The binder covers a mixed surface on phage tail protein E from Moraxellaceae, where largely nonpolar helices lie beside a strand and loops bearing acidic side chains.

Target sequence: MTEQQQTENRDILQQDSQRIDLDSPLMMGDLKIESLEIRKPNVAALQGIKLSDLAQGDTLAICTVLPRVCTPSLTKAQIAQLDPADLAQIGGVFVLFLQPKSVRAEMLRQL

The starting binder is an antibody Fv with a heavy chain (HC) and a light chain (LC): VH: QVQLVQSGAEVKKPGASVKVSCKAFGYIFTLHLIHWVRQAPGQGLEWVGWIGALTDRTNYAQKFQGRVTMTRDTSISTAYMELSRLRSDDTAVYYCARSFLFLRFLDIWGQGTMVTVSS VL: DIQMTQSPSSVSASVGDRVTIACRASESIRSYLNWYQQRPGKAPQLLIYAASRLRSGVPSRFSGSGSGTDFTLTINSLQPEDFATYYCQQGRTSRFTFGGGTKLEIK

Folding the sequences together gives this model.
């Protein structure tokens, strides 16, 4: 493993998007969705929810923000079908994106 | 410094229950899942389950469904695993370990708690 | 649940040797494969995550490779502290499973 690869490994918690592999794949027509790419929400993506609710893993807050930052785009019905374990993972991604730079730097030191 | 500190060794009879604690230090407890992994003497590692980071949601290995209960008290950064209807083959070291939210690896482990089940 | 098969179950080697340990999954786990080192009487410690990414502080003589179902841990130029048991673990699903372990003993 090169120095470049070791540096890239340490940047995983600093990325502006995170990939989540679903325990329970979703169906989009005939297409089986097995993973989601979730971008860091900007202020516009956070409109209509309380940051404290998102930080605490509130289901409504997670489901409100998710369609604004998720690839592939999901309908409200598809989001409602998510396995609770997958919803917990998604909530965790949002909590990570809400953390200060110092908290994320400390987590990288532990890796 | 980041660490997980577990409760002391337990000796139990078949049919009893055991509750092991795992206290977290040095990190934001609600940003990590707590997993439980056991290891019988001379044997490999066996995943028991996890308790959630943001909520008290749990996920248990099928082998332990109906016998294991994982709980936590976030006000004191402590997770618990209770295993009921103990059998001699539940004799093992029980580890707690953490994973960050959606990351699927165990980066910090407790020291282990020996649970001995004998008649 | 996804079964993980490790081989060999044990290996004897000398300081300075190169050792390769294999791990096979019963279905594709993409790159969600982690390696742990467990020294006698100690808790396991994370060595490699995401198949090939070294944890901070792990010596560069350790490397991991593979994707899908077949994975390899390689230790170049073994050191005395490397004599331990090594476990693979899949994280493709939220229900983790471990390989049976590989005990690395001094010859």
């Amino acid at each position: 493993m090169t120095e470049q690869q070791q540096t890239e490994n340490r940047d995983i918690l600093q990325q502006d998007s995170q990939r989540i592999d679903l325990d329970s794949p979703l169906m989009m027509g005939d297409l089986k969705i097995e993973s989601l790419e979730i971008r860091k929400p900007n202020v516009a993506a956070l409109q209509g929810i309380k940051l404290s609710d998102l930080a605490q893993g509130d289901t409504l807050a997670i489901c409100t923000v998710l369609p604004r930052v998720c690839t592939p785009s999901l309908t409200k019905a598809q989001i409602a079908q998510l396995d609770p374990a997958d919803l917990a993972q998604i909530g965790g991604v949002f909590v990570l994106f809400l953390q200060p730079k110092s908290v994320r730097a400390e987590m990288l030191r532990q890796l | 410094q980041v660490q997980l500190v577990q409760s002391g060794a337990e000796v139990k009879k078949p049919g009893a229950s055991v509750k092991v604690s795992c206290k977290a230090f040095g990190y934001i407890f609600t940003l990590h899942l707590i997993h439980w992994v056991r290891q019988a003497p001379g044997q490999g590692l066996e995943w028991v389950g996890w308790i959630g980071a943001l909520t008290d949601r749990t996920n248990y290995a099928q082998k332990f469904q109906g016998r294991v209960t994982m709980t936590r008290d976030t006000s004191i950064s402590t997770a618990y695993m209770e295993l009921s209807r103990l059998r001699s083959d539940d004799t093992a070291v029980y580890y707690c370990a953490r994973s960050f939210l959606f990351l699927r690896f165990l980066d910090i482990w407790g020291q282990g708690t020996m649970v001995t089940v004998s008649s | 649940d996804i079964q993980m098969t490790q081989s060999p179950s044990s290996v004897s080697a000398s300081v300075g040797d190169r050792v390769t340990i294999a791990c096979r999954a019963s279905e594709s786990i993409r790159s969600y494969l982690n390696w742990y080192q467990q020294r006698p009487g100690k808790a396991p410690q994370l060595l490699i995550y995401a198949a090939s990414r070294l944890r901070s502080g792990v010596p560069s003589r350790f490397s991991g490779s593979g994707s899908g179902t077949d994975f390899t841990l390689t230790i170049n130029s073994l050191q005395p502290e490397d004599f331990a048991t090594y476990y693979c673990q899949q994280g493709r699903t939220s229900r983790f499973t471990f390989g049976g372990g590989t005990k690395l003993e001094i010859k």

All structures and outcomes here are computational predictions, not measurements, and real binding may differ. Numbering is sequential along each chain. Binder residues are marked HC or LC, and unmarked residues belong to the target.

## HC 26 and 100

What happens when HC G26H and HC F100M are made together? The mutant ranks about level with the start, which remains the current lead. HC His26 only grazes Gln110, as the glycine does. In CDR-H3, HC Met100 keeps the phenylalanine's contacts with Leu13 and Met107 but not Leu96, suggesting that an aromatic ring is dispensable here.

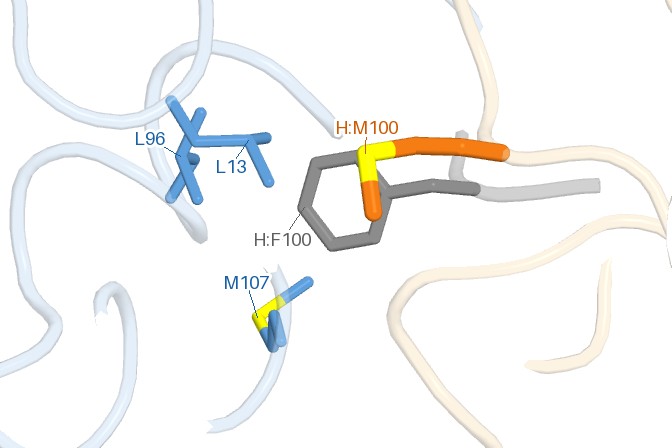
HC F100M is shown with the old side chain in gray, the new one in orange, and target Leu13, Leu96 and Met107 in blue. The close-ups each come from a single predicted structure, whose polar contacts are dashed; the discussion ignores those that don't recur across predictions.

## HC 31 and 102

How does HC L31M fare alongside HC F102H? The pair ranks higher and becomes the current lead. In CDR-H1, HC Met31 retains the leucine's contacts with Val95, Gln99 and Met107 and also reaches Leu96. HC His102 gives up Leu96 but still rests against Gln18, Ile20 and Val93, adding a hydrogen bond to Gln18. Either change could contribute.

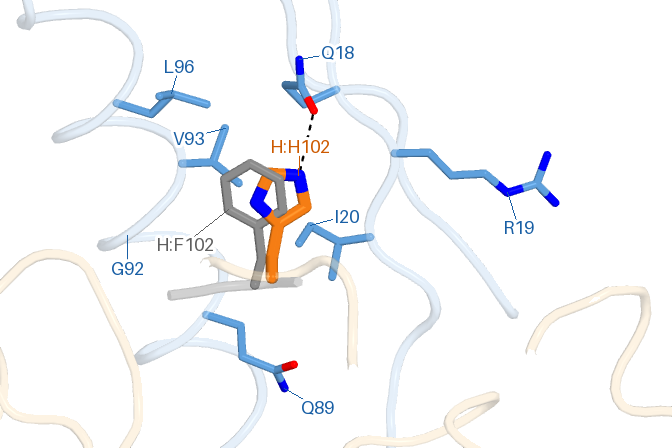
HC F102H is shown with Gln18, Ile20, Val93 and Leu96.

## HC 100

What does HC F100I do on its own? It ranks higher and is carried forward. The isoleucine holds on to Leu13 and Met107, losing the ring's contact with Leu111, while neighboring HC Leu101 settles against Gly92. A compact, branched side chain may fit this nonpolar patch better, although contacts also shift elsewhere.

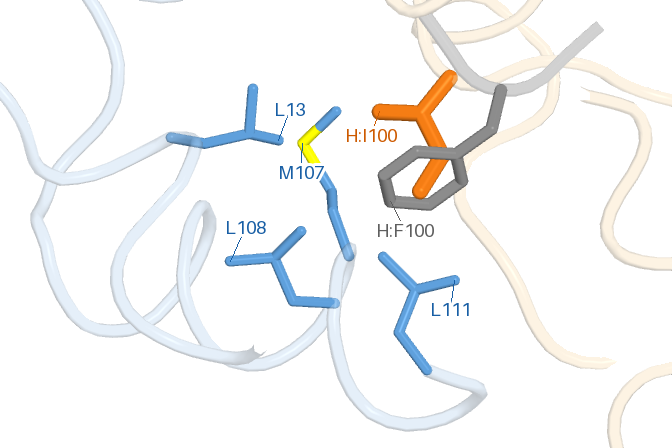
HC F100I is shown beside Leu13, Met107 and Leu111.

## LC 54 and 92

Where do LC L54F and LC R92Y place the design? It ranks far lower, and neither change is kept. LC Phe54 preserves a backbone hydrogen bond to Asn9 and adds contact with Gln5. LC Arg92 forms salt bridges with Asp21 and Glu34, whereas the tyrosine hardly reaches the target. Lost charge pairing is the likelier cause.

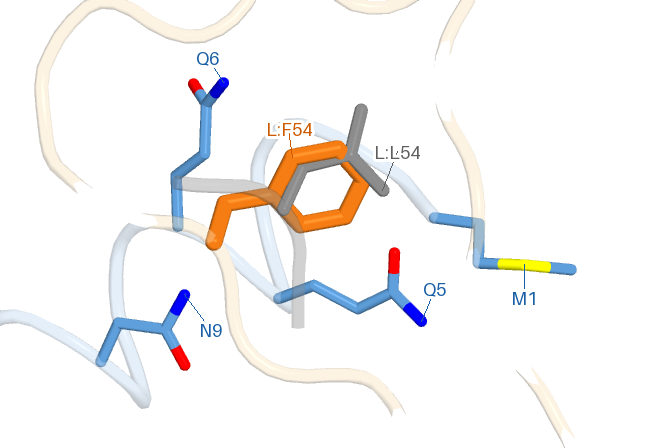
LC L54F is shown near Gln5 and Asn9.

## LC 30 and 94

What follows from LC R30N with LC S94Y? This mutant ranks far below the current lead. LC Asn30 escapes the arginine's unfavorable closeness to Arg19 but forfeits its salt bridge with Asp21. LC Tyr94 lies against Asp23, Ala85 and Gln89, keeping the backbone hydrogen bond to Asp23 but losing the one from the serine side chain. The added packing seems a poor substitute for these polar links.

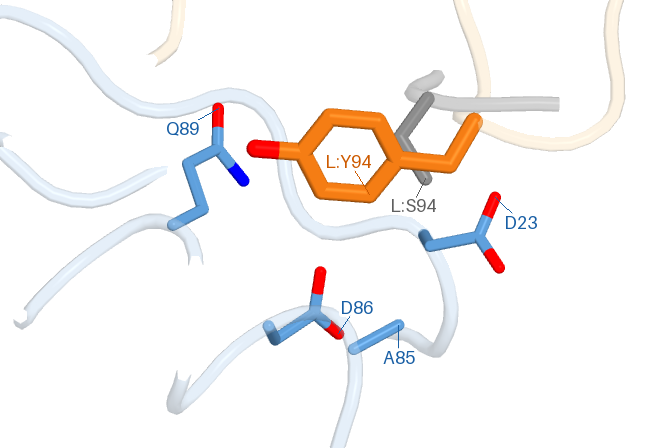
LC S94Y is shown with Asp23, Ala85 and Gln89.

## HC 102

What if HC H102F restores the original ring? The mutant ranks lower, so histidine stays. Phenylalanine adds contact with Gly92 and Leu96 but cannot hydrogen-bond to Gln18. Because this change comes alone, it suggests that the polar contact is worth more than the extra packing in this background.

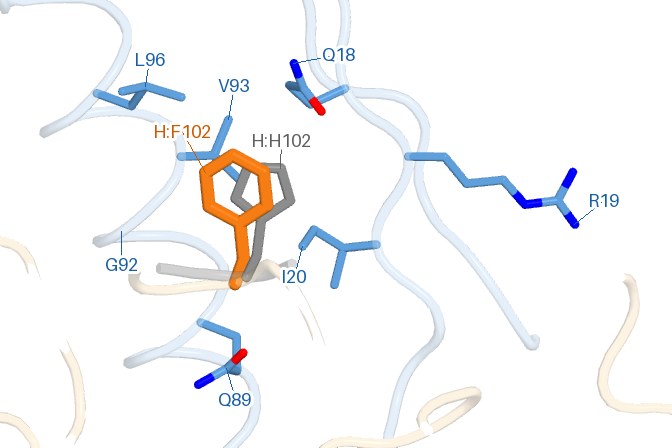
HC H102F is shown among Gln18, Ile20, Gly92, Val93 and Leu96.

## HC 102 and 105, LC 93

How do HC H102K, HC F105Y and LC T93Y combine? Together they rank far lower and are dropped. HC Lys102 hydrogen-bonds to Gln18 and the Arg19 backbone but lacks the histidine's packing against Ile20 and Val93. HC Tyr105 loses the phenylalanine's hold on Leu111, while LC Tyr93 touches Asp23 as the threonine does. The lost HC packing is a plausible cause.

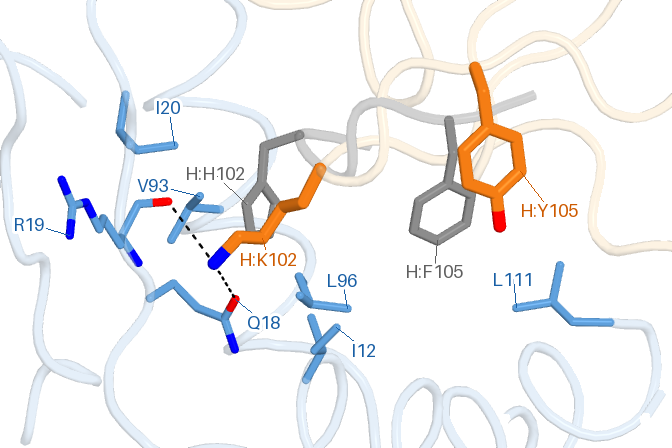
HC H102K and HC F105Y are shown with Gln18, Arg19, Ile20, Val93 and Leu111.

## HC 32, 57 and 102

What comes of HC H32Y, HC R57V and HC H102F? The mutant ranks higher and takes over as the current lead. HC Tyr32 keeps the histidine's contact with Met107 and adds a hydrogen bond to Gln110. In CDR-H2, HC Val57 stays against Ala88 without the arginine's hydrogen bonds to Gly57 and Thr59. HC Phe102 again trades its predecessor's hydrogen bond for packing. Since that change ranks lower alone, the gain probably comes from one or both of its companions.

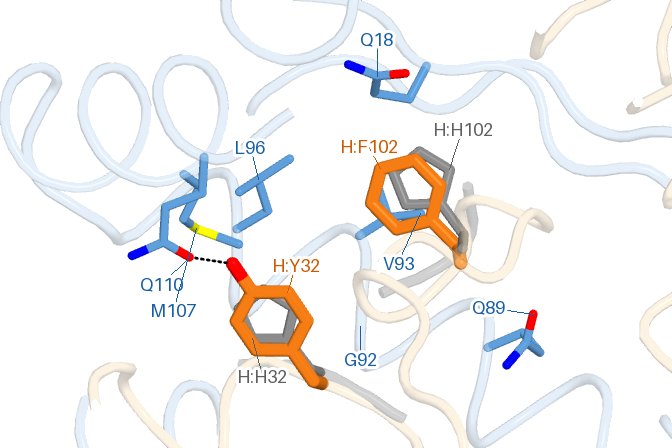
HC H102F and HC H32Y are shown with Gln18, Val93, Leu96, Met107 and Gln110.

## HC 26, 32 and 100

How does the design respond to HC G26K, HC Y32Q and HC I100N? It ranks far lower, leaving the current lead in place. HC Lys26 finds no lasting partner, and HC Gln32 loses the tyrosine's contacts with Met107 and Gln110. HC Asn100 leaves Leu13 and Met107 for Leu111, and the binder shifts on the target. Polar amides appear ill suited to covering this greasy patch.

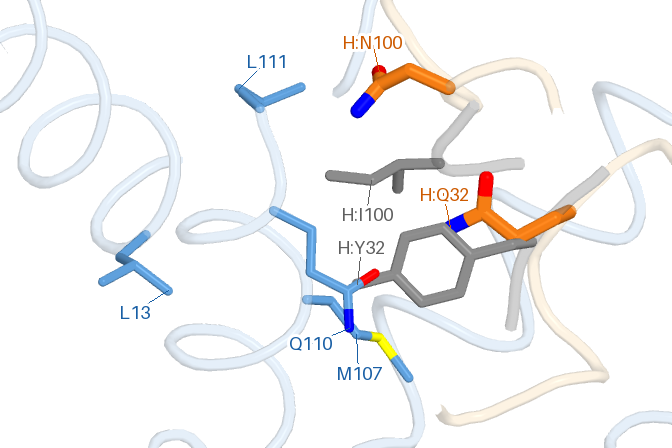
HC I100N and HC Y32Q are shown with Leu13, Met107, Gln110 and Leu111.

## HC 103

What is the effect of HC L103W? The mutant ranks far lower, so leucine is retained. HC Leu103 nestles against Ile12 and Leu13, but tryptophan makes no stable contact, and hydrogen bonds to Gln110 and Asp23 disappear elsewhere. The large ring probably cannot fit where the leucine sits.

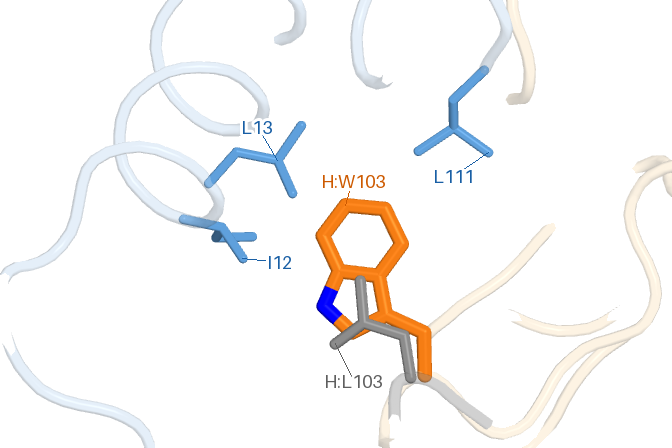
HC L103W is shown near Ile12, Leu13 and Leu111.

## HC 101

Does HC L101P alter the ranking? It ranks about the same, and the current lead stands. Leucine lies against Gly92 and Val95, whereas proline meets Gln89. This part of CDR-H3 seems to tolerate a constrained backbone and to depend little on the leucine's contacts.

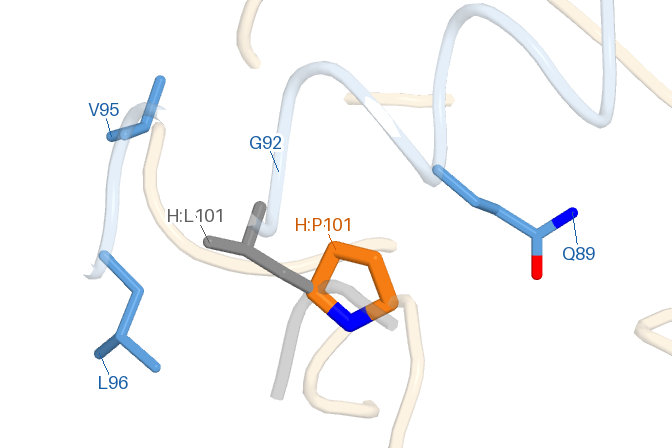
HC L101P is shown beside Gln89, Gly92 and Val95.

## LC 30, 32 and 92

What do LC R30S, LC Y32I and LC R92Y do together? The combination ranks far lower and is set aside. None of the new side chains keeps a steady contact, so the arginines' salt bridges to Asp21 and Glu34 vanish along with the packing of LC Tyr32 against Asp21. A new salt bridge from LC Arg53 to Glu8 apparently fails to compensate.

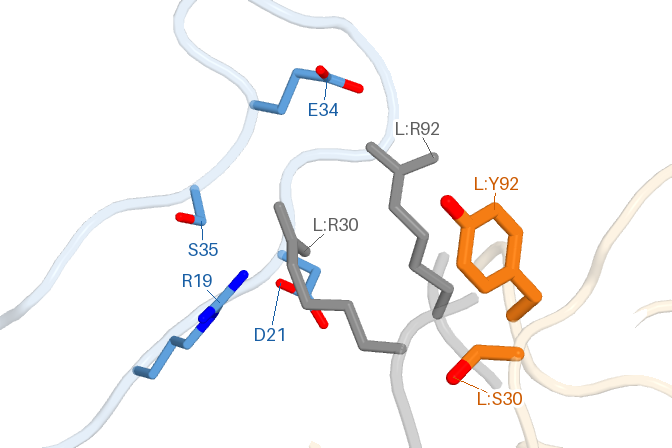
LC R92Y and LC R30S are shown with Arg19, Asp21 and Glu34.

## HC 52

What happens when HC G52L adds a side chain in CDR-H2? The ranking is essentially unchanged, and glycine stays. The glycine has no regular target contact and the leucine merely brushes Ala88, so there seems to be room here but little to gain.

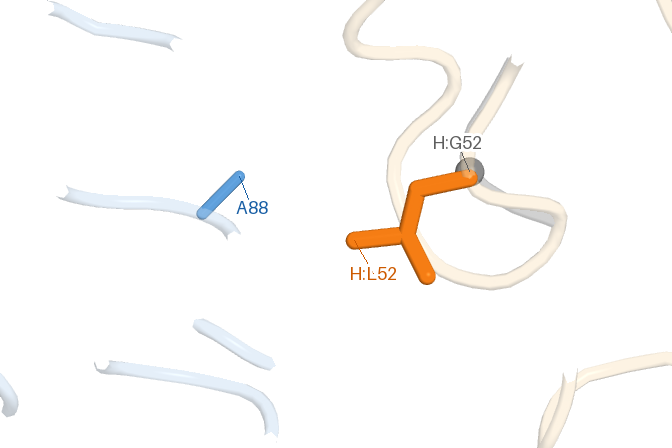
HC G52L is shown near Ala88.

## HC 26, 32 and 33

Where does a mutant with HC G26H, HC Y32R and HC L33T land? It ranks lower and is not kept. HC Arg32 only skims Met107 and Gln110, where tyrosine packs and hydrogen-bonds, and HC Ile100 loses Leu13. HC positions 26 and 33 make little contact before or after, which points to the missing tyrosine as the likely cause.

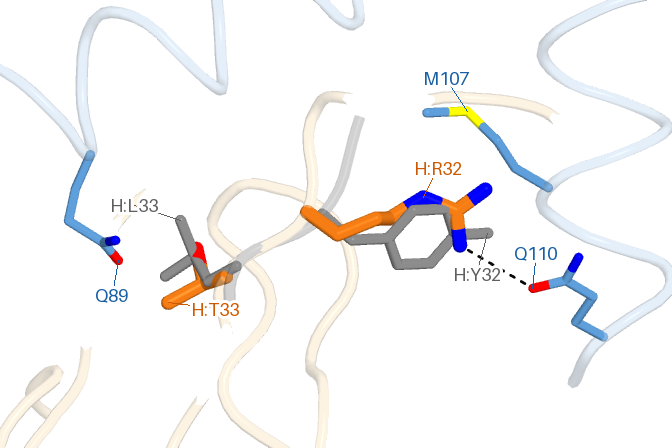
HC Y32R and HC L33T are shown with Gln89, Met107 and Gln110.

## HC 33, 54 and 101

How do HC L33Y, HC L54N and HC L101P fare? The mutant ranks higher and becomes the current lead. HC Tyr33 hydrogen-bonds to the backbone of Gln89, a residue the leucine scarcely reaches. HC Asn54 keeps contact with Gln56, adds Val95 and hydrogen-bonds to the Ala55 backbone. HC Pro101 gives up the leucine's packing and is neutral alone, so the new backbone hydrogen bonds may explain the gain.

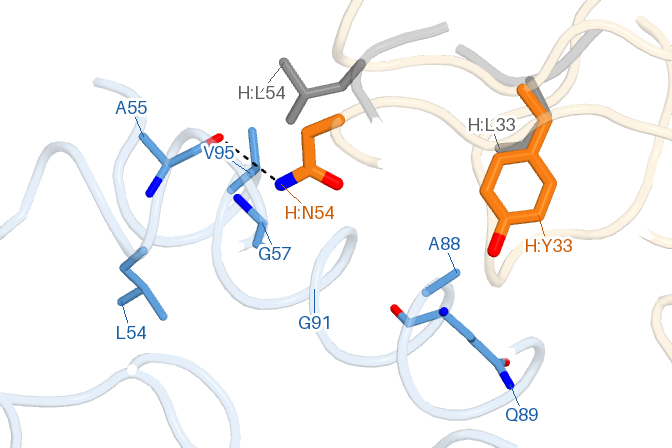
HC L54N and HC L33Y are shown with Ala55, Ala88, Gln89 and Val95.

## HC 55, LC 56 and 92

What results from HC T55I, LC S56E and LC R92K? The design ranks lower, and the changes are discarded. HC Ile55 adds Ala88 to the threonine's contact with Gly57, and LC Glu56 preserves a backbone hydrogen bond with Leu111. LC Lys92 remains positive yet loses the salt bridges to Asp21 and Glu34, hinting that arginine's reach and broad charged tip matter.

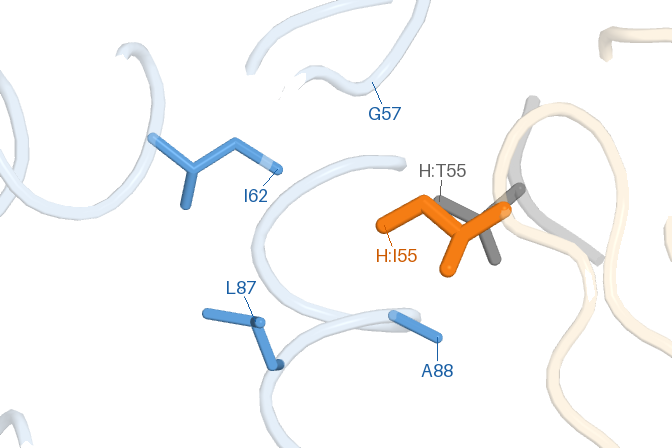
HC T55I is shown with Gly57 and Ala88.

## What this surface favors

The best design overall carries HC L31M, H32Y, L33Y, L54N, R57V, F100I and L101P, with the LC unchanged. It ranks far higher than the start, and its interface is predicted with confidence.

Its sequence is: VH: QVQLVQSGAEVKKPGASVKVSCKAFGYIFTMYYIHWVRQAPGQGLEWVGWIGANTDVTNYAQKFQGRVTMTRDTSISTAYMELSRLRSDDTAVYYCARSIPFLRFLDIWGQGTMVTVSS VL: DIQMTQSPSSVSASVGDRVTIACRASESIRSYLNWYQQRPGKAPQLLIYAASRLRSGVPSRFSGSGSGTDFTLTINSLQPEDFATYYCQQGRTSRFTFGGGTKLEIK

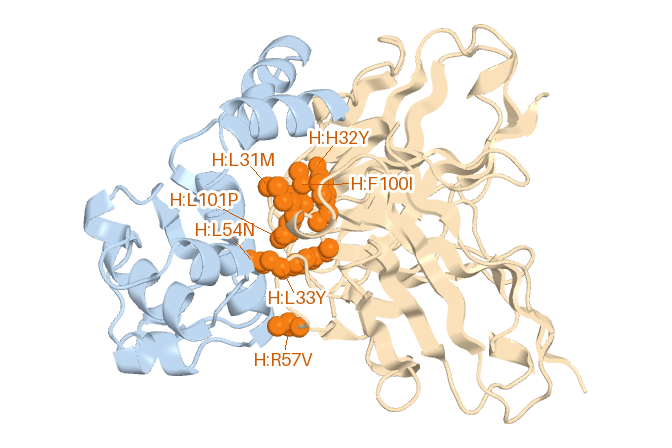
The whole complex is shown with the target in pale blue, the binder in pale orange, and side chains that differ from the start as orange spheres.

Over the helices, the predictions favor nonpolar side chains of suitable size: HC Ile100 on Leu13 and Met107, HC Leu103 on Ile12 and Leu13, and probably HC Met31 across Val95, Leu96 and Met107. HC Phe105 covers nearby Leu111. HC position 102 appears to suit a ring against Ile20 and Val93. Histidine wins the direct comparison there, although the best design carries phenylalanine. HC Tyr32 on Met107, and HC Tyr33 and HC Asn54 bonding to the target backbone, are also favored, though only as parts of combined changes.

At the acidic patch, the predictions favor keeping LC Arg30, LC Tyr32 and LC Arg92 around Asp21 and Glu34, with LC Ser94 and HC Arg104 facing Asp23. Every mutant that replaces either of those LC arginines ranks lower, though each carries other changes too. The predictions also argue against tryptophan at HC 103 and, less directly, against asparagine at HC 100, lysine at HC 102, and flexible polar side chains at HC 32.